# Nanobody edits against Neuromedin U

The target is Neuromedin U from Pseudomonadota: MKRAGFTLAALLLAASWGRAALAQSESGQNDANNPLTPKITFNIHDYYVPKLTDVPDEDANQLLFRGLIPHKTFGRGQLLRFTLPLVTTPTASGHATAFGDLTLMDIIPFKSGKMELGVGPLLVAPIAGKHVTGSGKWQAGAVGLLIAPQKWGLIGSLLTYQHSFAGDDDRPETSLMTFQPLLIYNLPKGFYMRSTGTWTFDLEKAGDYIPLGLGVGKVWQVGKTTINGFVEPQYSVWTNGAGTPQWQIFVGLNFQFALAAK

The starting nanobody, numbered sequentially along its chain: DVQLVESGGGLVQAGGSLGLSCAASGTVPKDSTMGWYRQAPGKQREMVATSDSGGTTKYADSAKGRFTISRDNAKNTVYLQMNSLKPEDTAVYYCNYNLGLFNSIRLEYWGQGTQVTVSS

Backbone model:
């Protein structure tokens, strides 16, 4: 396995030189990529997996309907995030498509100096339409976020842990940890580069993978709505277990609405 | 891409024995689970026995002590030895190949099934 560290370091150095050559980034552009921004948001995200580790000639897809709803509970501002996948998985006769499990996170944001932080509970409801598109398990856990906005872009991370506690006794236990670095480098005219591969560690079976990506996106306005579109190919530089993504193409379209949370 | 071919079904008298075989064609990842399920007329399909690639097995309560699953990874083949058969074991027996992918989604293939009939 080639060492990803040297390749990433070279990309970061090049990005630093590119920033100096490209001059300015707009500080308001970061809100479109900051997951702690307290605006009503709707996301259409897609992960196309054209190559699965040790599973030749099969592909998979997850179309994610996500949203963020700021709210105030117990006198404290919070961010309710939901994710509902529409999963396409291989079968002998082609593919099966159905909704997967619903994930809910309720994030309590706070600041420490220039850093924006978030922590909160995570719940997974086993509402999948087919047994192959979900876990069959209720899961609970936590999410943590660390966001450091910069004049040139955004550095951050999102960490989750979840574990099954109820559901179908005939289904395996689920225990999962994820780490998503968020590296955003802003360019003129609302363009930006991104690297946001989600590192996934399956604690119940061999199902670990570390994707590294490099993508491009653009932020623009339509009326009072901020729109953000991107494409980010990702390659898993390390995998453990068959059926993990070897290649992923992450595509997204995000809508942030002008209504501020109360 | 993986095809499953069952063999070994048939008619047998109560108390008898029968061996089922399921060969997988194509590439079978080492981290896969193979197994046997059955469906009697008017009933839902149920698990009988499974074996992961490391040799860990699981049996339904109705099969424990009478049925033995074994797996030959070199031949990509799973076997079910059924002893002390009862008329209630009459069903279509299906071979199953299952692999957990990512984010709790699964790849799963089924064979076409082989009929086992146990006469009293």
């Amino acid at each position: 396995m080639k060492r990803a560290g040297f390749t990433l370091a070279a990309l970061l150095l090049a990005a630093s030189w590119g920033r100096a050559a490209l001059a300015q980034s707009e500080s308001g552009q970061n809100d479109a990529n900051n997951p702690l921004t307290p605006k009503i948001t709707f996301n259409i995200h897609d992960y196309y997996v054209p190559k699965l580790t040790d599973v030749p000639d099969e592909d998979a897809n997850q179309l994610l309907f996500r949203g963020l709803i700021p709210h105030k509970t117990f006198g404290r501002g919070q961010l309710l995030r939901f994710t509902l996948p529409l999963v396409t998985t291989p079968t002998a006769s082609g593919h099966a498509t159905a909704f997967g499990d619903l994930t809910l996170m309720d994030i309590i944001p706070f600041k420490s100096g220039k850093m924006e932080l978030g922590v909160g509970p995570l719940l997974v409801a086993p509402i999948a339409g087919k047994h192959v598109t979900g876990s069959g398990k209720w899961q609970a856990g936590a999410v943590g976020l660390l966001i450091a906005p910069q004049k040139w872009g955004l550095i951050g991370s999102l960490l989750t842990y979840q574990h099954s506690f109820a559901g179908d006794d005939d289904r395996p236990e689920t225990s999962l940890m994820t780490f998503q670095p968020l590296l955003i480098y802003n360019l003129p005219k609302g363009f930006y580069m991104r690297s946001t591969g989600t590192w996934t560690f399956d604690l119940e079976k061999a199902g670990d993978y570390i994707p590294l990506g490099l993508g491009v996106g653009k932020v623009w306005q339509v009326g009072k709505t901020t729109i953000n579109g991107f494409v980010e190919p990702q390659y898993s530089v390390w995998t453990n277990g068959a059926g993990t993504p070897q290649w992923q193409i992450f595509v997204g379209l995000n809508f942030q609405f002008a209504l501020a949370a109360k | 891409d993986v095809q499953l071919v069952e063999s070994g079904g048939g008619l047998v008298q109560a108390g008898g024995s029968l061996g089922l075989s399921c060969a997988a064609s194509g590439t079978v990842p080492k981290d896969s689970t193979m197994g046997w399920y059955r469906q009697a007329p008017g009933k839902q399909r149920e698990m009988v026995a499974t074996s992961d690639s490391g040799g860990t097995t699981k049996y339904a309560d109705s099969a424990k002590g009478r049925f033995t699953i074994s797996r030959d990874n070199a031949k990509n083949t799973v076997y079910l030895q059924m002893n002390s058969l009862k008329p209630e074991d009459t069903a279509v027996y299906y071979c199953n190949y299952n692999l957990g992918l990512f984010n709790s989604i699964r790849l799963e293939y089924w064979g076409q099934g082989t009929q086992v009939t146990v006469s009293s």

All structures and effects on binding here are computed predictions, not measurements.

## CDR2 and the middle of CDR3

K58H with F102S is predicted to leave the nanobody a far weaker binder. In the starting design, K58 in CDR2 only grazes the target's D170, while F102 in CDR3 lies against the target's V49, L52, A60, Q62, Y209 and P245. Serine cannot fill that largely hydrophobic site, a plausible cause, but the mutant has no reliable pose to inspect.

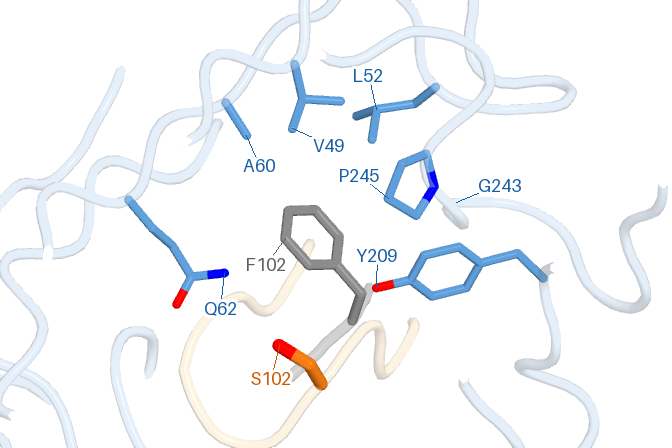
F102S near the target's L52, Y209 and P245, with the old side chain gray, the new one orange and target residues blue. Dashes in these pictures mark polar contacts in a single prediction; the description keeps to bonds found in a majority of the models.

The P29T and G100K mutant, built from the same parent sequence, is modelled as the stronger binder. T29 in CDR1 gives up proline's contact with the target's A242. In CDR3, however, lysine replaces a barely engaged glycine and forms a salt bridge with the target's D202, the likelier source of the gain. Both edits are carried forward.

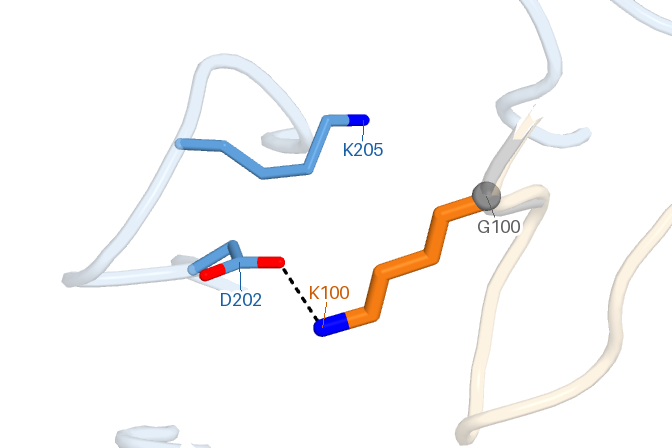
G100K beside the target's D202 and K205.

Predicted binding under K58L with I105A is improved. L58 trades a salt bridge to the target's D170, present in this parent, for packing against D170 and R171. In CDR3, I105 rests on the target's Q62 and V87, whereas alanine hardly reaches the surface. Less bulk may let the loops settle, since CDR1 gains contacts with the target's G241 and A242. This mutant becomes the parent sequence.

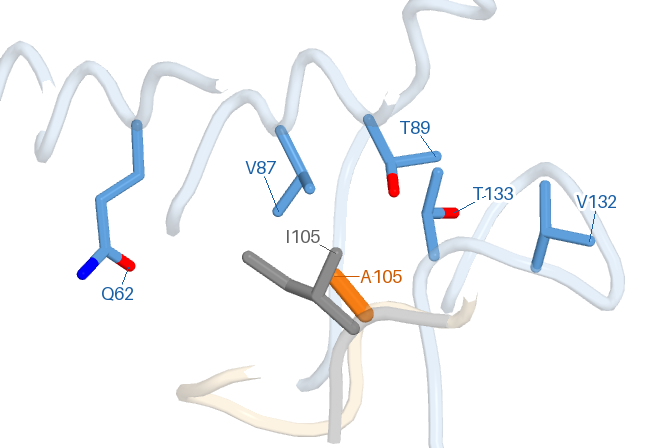
I105A near the target's Q62, V87 and T89.

Against that parent, L58F with F102Y loses on predicted affinity and is set aside. F58 fails to hold leucine's contacts with the target's D170 and R171. Y102 keeps most of phenylalanine's partners and adds a backbone hydrogen bond to the target's G243, but leaves Q62. Either edit could be responsible.

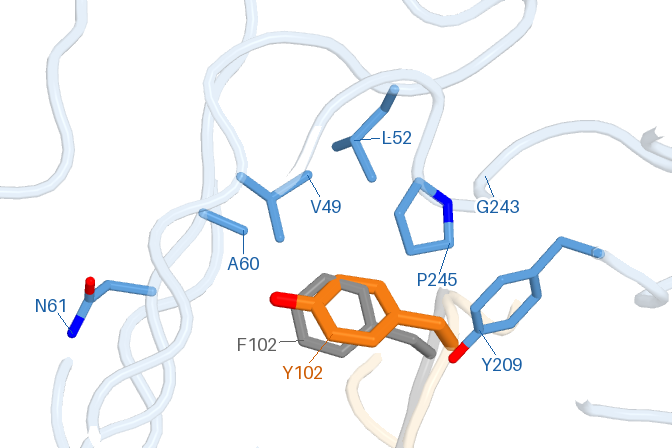
F102Y among the target's L52, Y209, G243 and P245.

The S104Y and A105N form is expected to grip the target about as tightly. In CDR3, Y104 leaves the target's G134, reaches T174 and L176, and hydrogen bonds to the S175 backbone. N105 touches the target's T89, but the binder's R106 loses its backbone hydrogen bond there. Gains and losses may cancel, and the parent sequence stays.

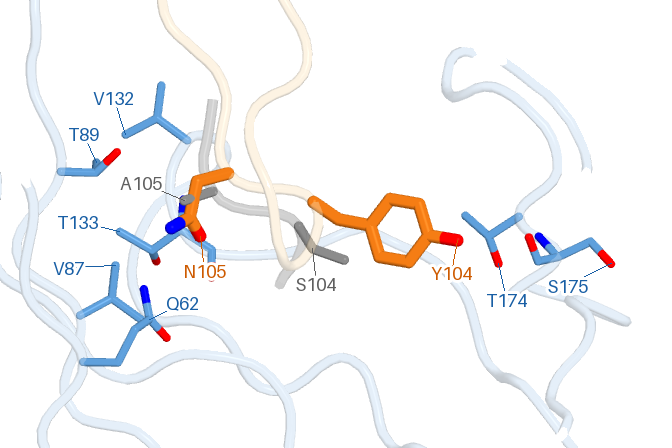
S104Y and A105N near the target's T89, T174 and S175.

## CDR1 and the hydrophobic contacts of CDR3

D31Y with Y109Q leaves a much weaker predicted binder. In CDR1, Y31 adds contact with the target's A206 but forfeits aspartate's hydrogen bond to the A242 backbone. At the end of CDR3, Q109 still meets the target's A92, though without an aromatic face. The lost bond or the lost ring may be to blame.

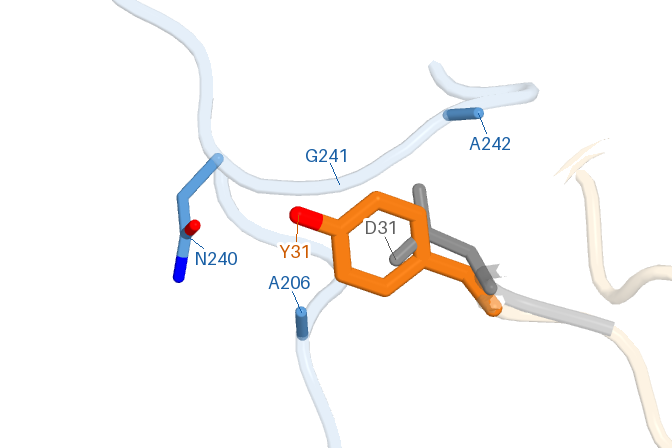
D31Y beside the target's A206, G241 and A242.

Built from the unchanged parent sequence, the L58N and L101Q mutant is computed to be by far the weaker binder. N58 lets go of the target's D170 and R171. In CDR3, Q101 exchanges leucine's packing on the target's P90 and G243 for contact with L52 and a hydrogen bond to T89. Polar amides seem poor substitutes for this pair of leucines.

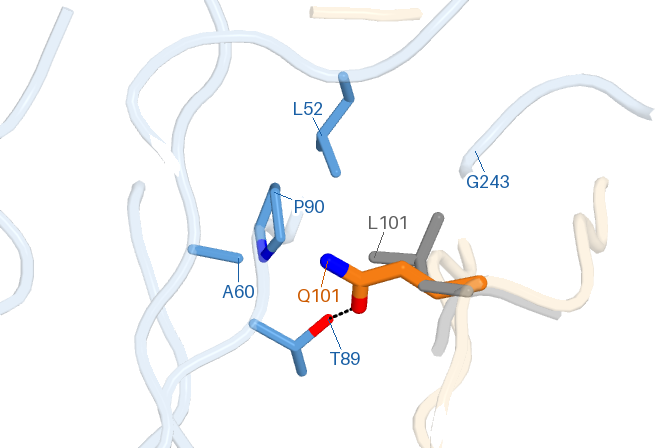
L101Q near the target's L52, T89, P90 and G243.

Modelled binding under D31Y with F102S is severely impaired. Y31 again lacks the hydrogen bond to the target's A242. S102 makes a backbone hydrogen bond with the target's Q62 and still touches Y209 and P245, but abandons V49, L52 and A60. Each edit has now appeared in two large losses, though never alone.

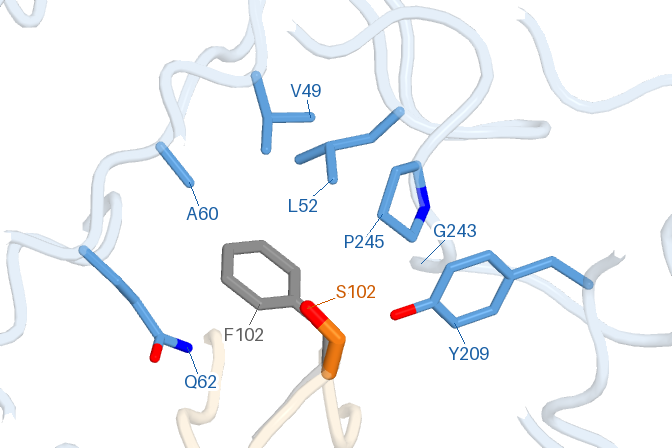
F102S with the target's L52, Q62, Y209 and P245.

Against the parent sequence, T29P with N103G loses on computed affinity. The restored proline touches the target's A242 just as threonine does. In CDR3, glycine gives up asparagine's hydrogen bond and most of its packing with the target's Q62, and may also loosen the loop.

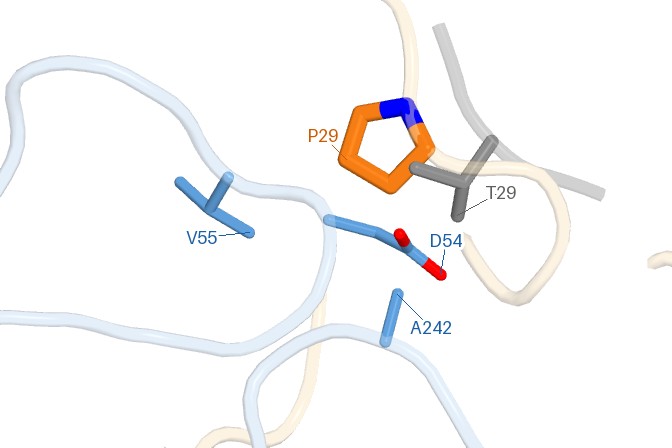
T29P near the target's V55 and A242.

The T29M and S104N form is predicted to hold the target less tightly. The longer M29 finds no steady partner, where threonine has the target's A242. N104 gains a backbone hydrogen bond to the target's G134 but loses serine's contact with S135. Neither edit is kept.

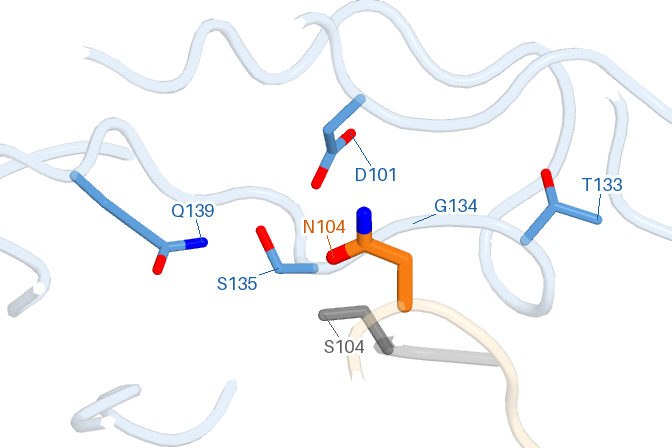
S104N beside the target's T133, G134 and S135.

## The flanks of CDR3 and neighbouring CDR1

L101R with E108M leaves the nanobody a far weaker binder in the prediction. Arginine puts a charge where leucine packs on the target's P90 and G243, and methionine cannot reproduce glutamate's hydrogen bond to the target's H131. No dependable pose emerges, so these explanations rest on the parent's contacts.

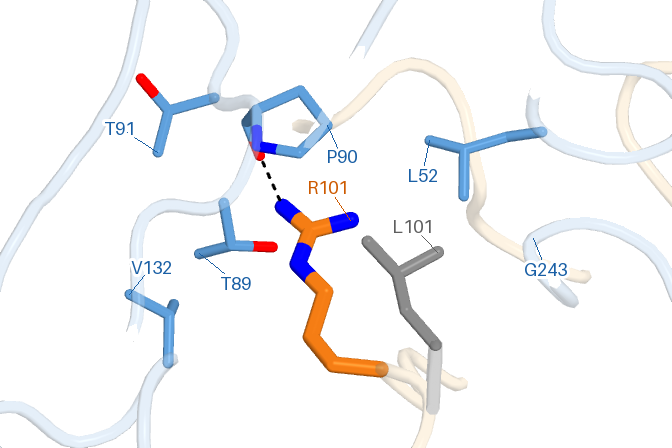
L101R near the target's L52, P90 and G243.

The T27S and E108W mutant, made from the same parent sequence, is expected to be the weaker binder. Lacking threonine's methyl group, S27 in CDR1 only brushes the target's P56. W108 still packs on the target's V132 but drops the hydrogen bond to H131. Both losses could contribute.

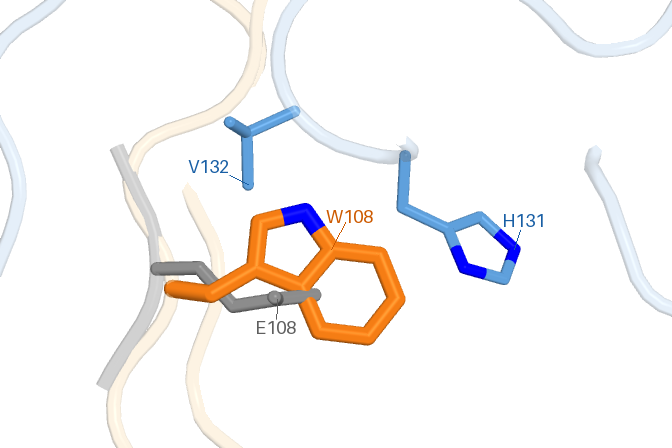
E108W beside the target's H131 and V132.

Predicted binding under N103P with R106T is improved. P103 keeps the packing on the target's Q62 without asparagine's hydrogen bond, and may stiffen CDR3. T106 preserves the backbone hydrogen bonds to the target's T89 and V132 while removing a positive charge near its R171, which probably eases repulsion. The binder's F102 also gains contacts with the target's D202, G207 and G243. Both edits enter the parent sequence.

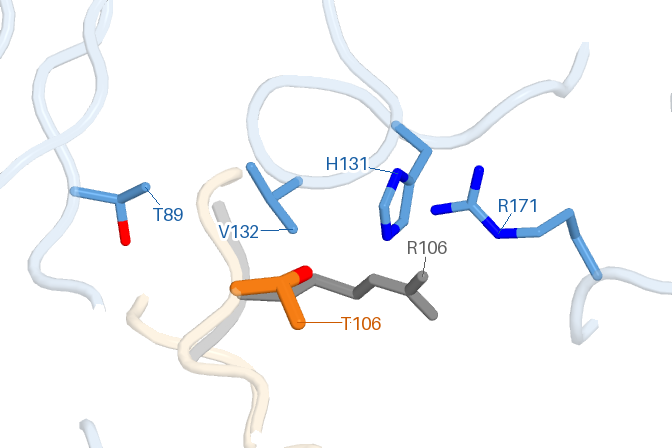
R106T near the target's T89, V132 and R171.

Against this new parent, T29V with A105V loses heavily on modelled affinity. V29 loses threonine's contact with the target's A242, and V105 presses on the target's V87, which alanine only skims. The pose shifts, and the binder's T27 and M47 leave the target's P56 and D170. Branching at 105 may crowd the site, consistent with the earlier gain when isoleucine was removed.

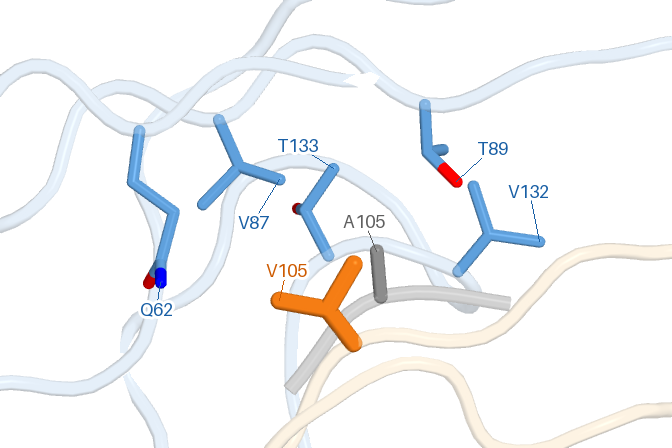
A105V near the target's V87, T89 and V132.

The S104D and L107K form is computed to grip the target far less tightly. D104 brings a negative charge near the target's D101, where serine sits with little contact. K107 keeps leucine's packing on the target's P90 and adds a salt bridge to the target's E58, but the binder's F102 loses its recent gains. Repulsion and rearrangement may outweigh the new bridge.

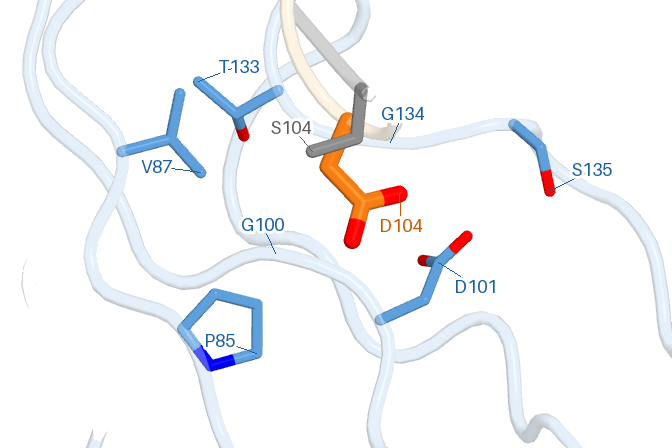
S104D near the target's V87, D101 and G134.

L99F with Y109D leaves a much weaker predicted binder, with no trustworthy pose. Phenylalanine may be too bulky where L99 meets the target's A242, and aspartate puts a charge where Y109 lies on the target's A92. The parent sequence stands.

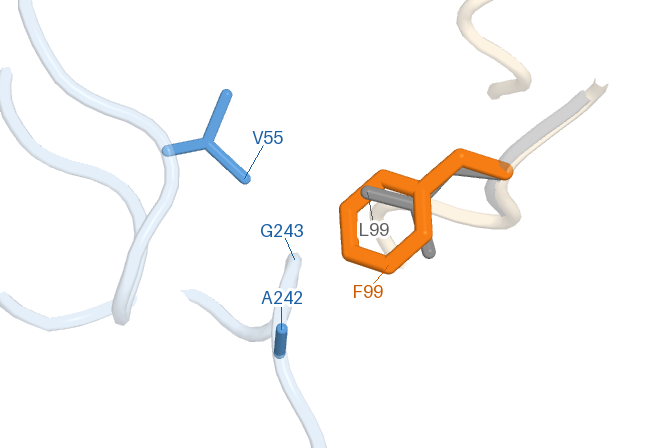
L99F near the target's V55, A242 and G243.

## The interface as a whole

The best design carries P29T, K58L, G100K, N103P, I105A and R106T, and is predicted to bind far better than the start, with a confidently modelled interface.

Its sequence is: DVQLVESGGGLVQAGGSLGLSCAASGTVTKDSTMGWYRQAPGKQREMVATSDSGGTTLYADSAKGRFTISRDNAKNTVYLQMNSLKPEDTAVYYCNYNLKLFPSATLEYWGQGTQVTVSS

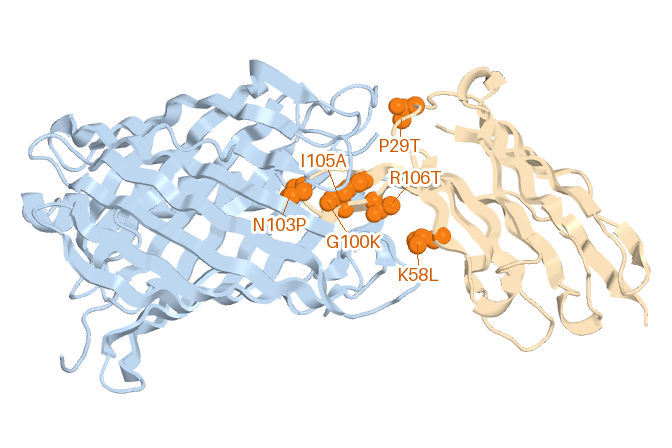
The final complex, with the target pale blue, the binder pale orange and side chains that differ from the start as orange spheres.

Because the edits came in pairs, individual preferences remain inferences. The predictions favor a hydrophobic CDR3 centre, with L101 against the target's L52 and P90, F102 against its Y209 and G207, and L99, L107 and Y109 alongside. Around these, they favor polar partners: lysine at 100 for the target's D202, aspartate at 31 for its A242 backbone, and glutamate at 108 for its H131.

They also favor threonines at 27 and 29, leucine at 58, proline at 103, alanine at 105, and an uncharged threonine at 106, whose backbone bonds to the target's T89 and V132. They disfavor polar or charged replacements for the hydrophobic residues, branched bulk at 105, and like charges near the target's D101 or R171.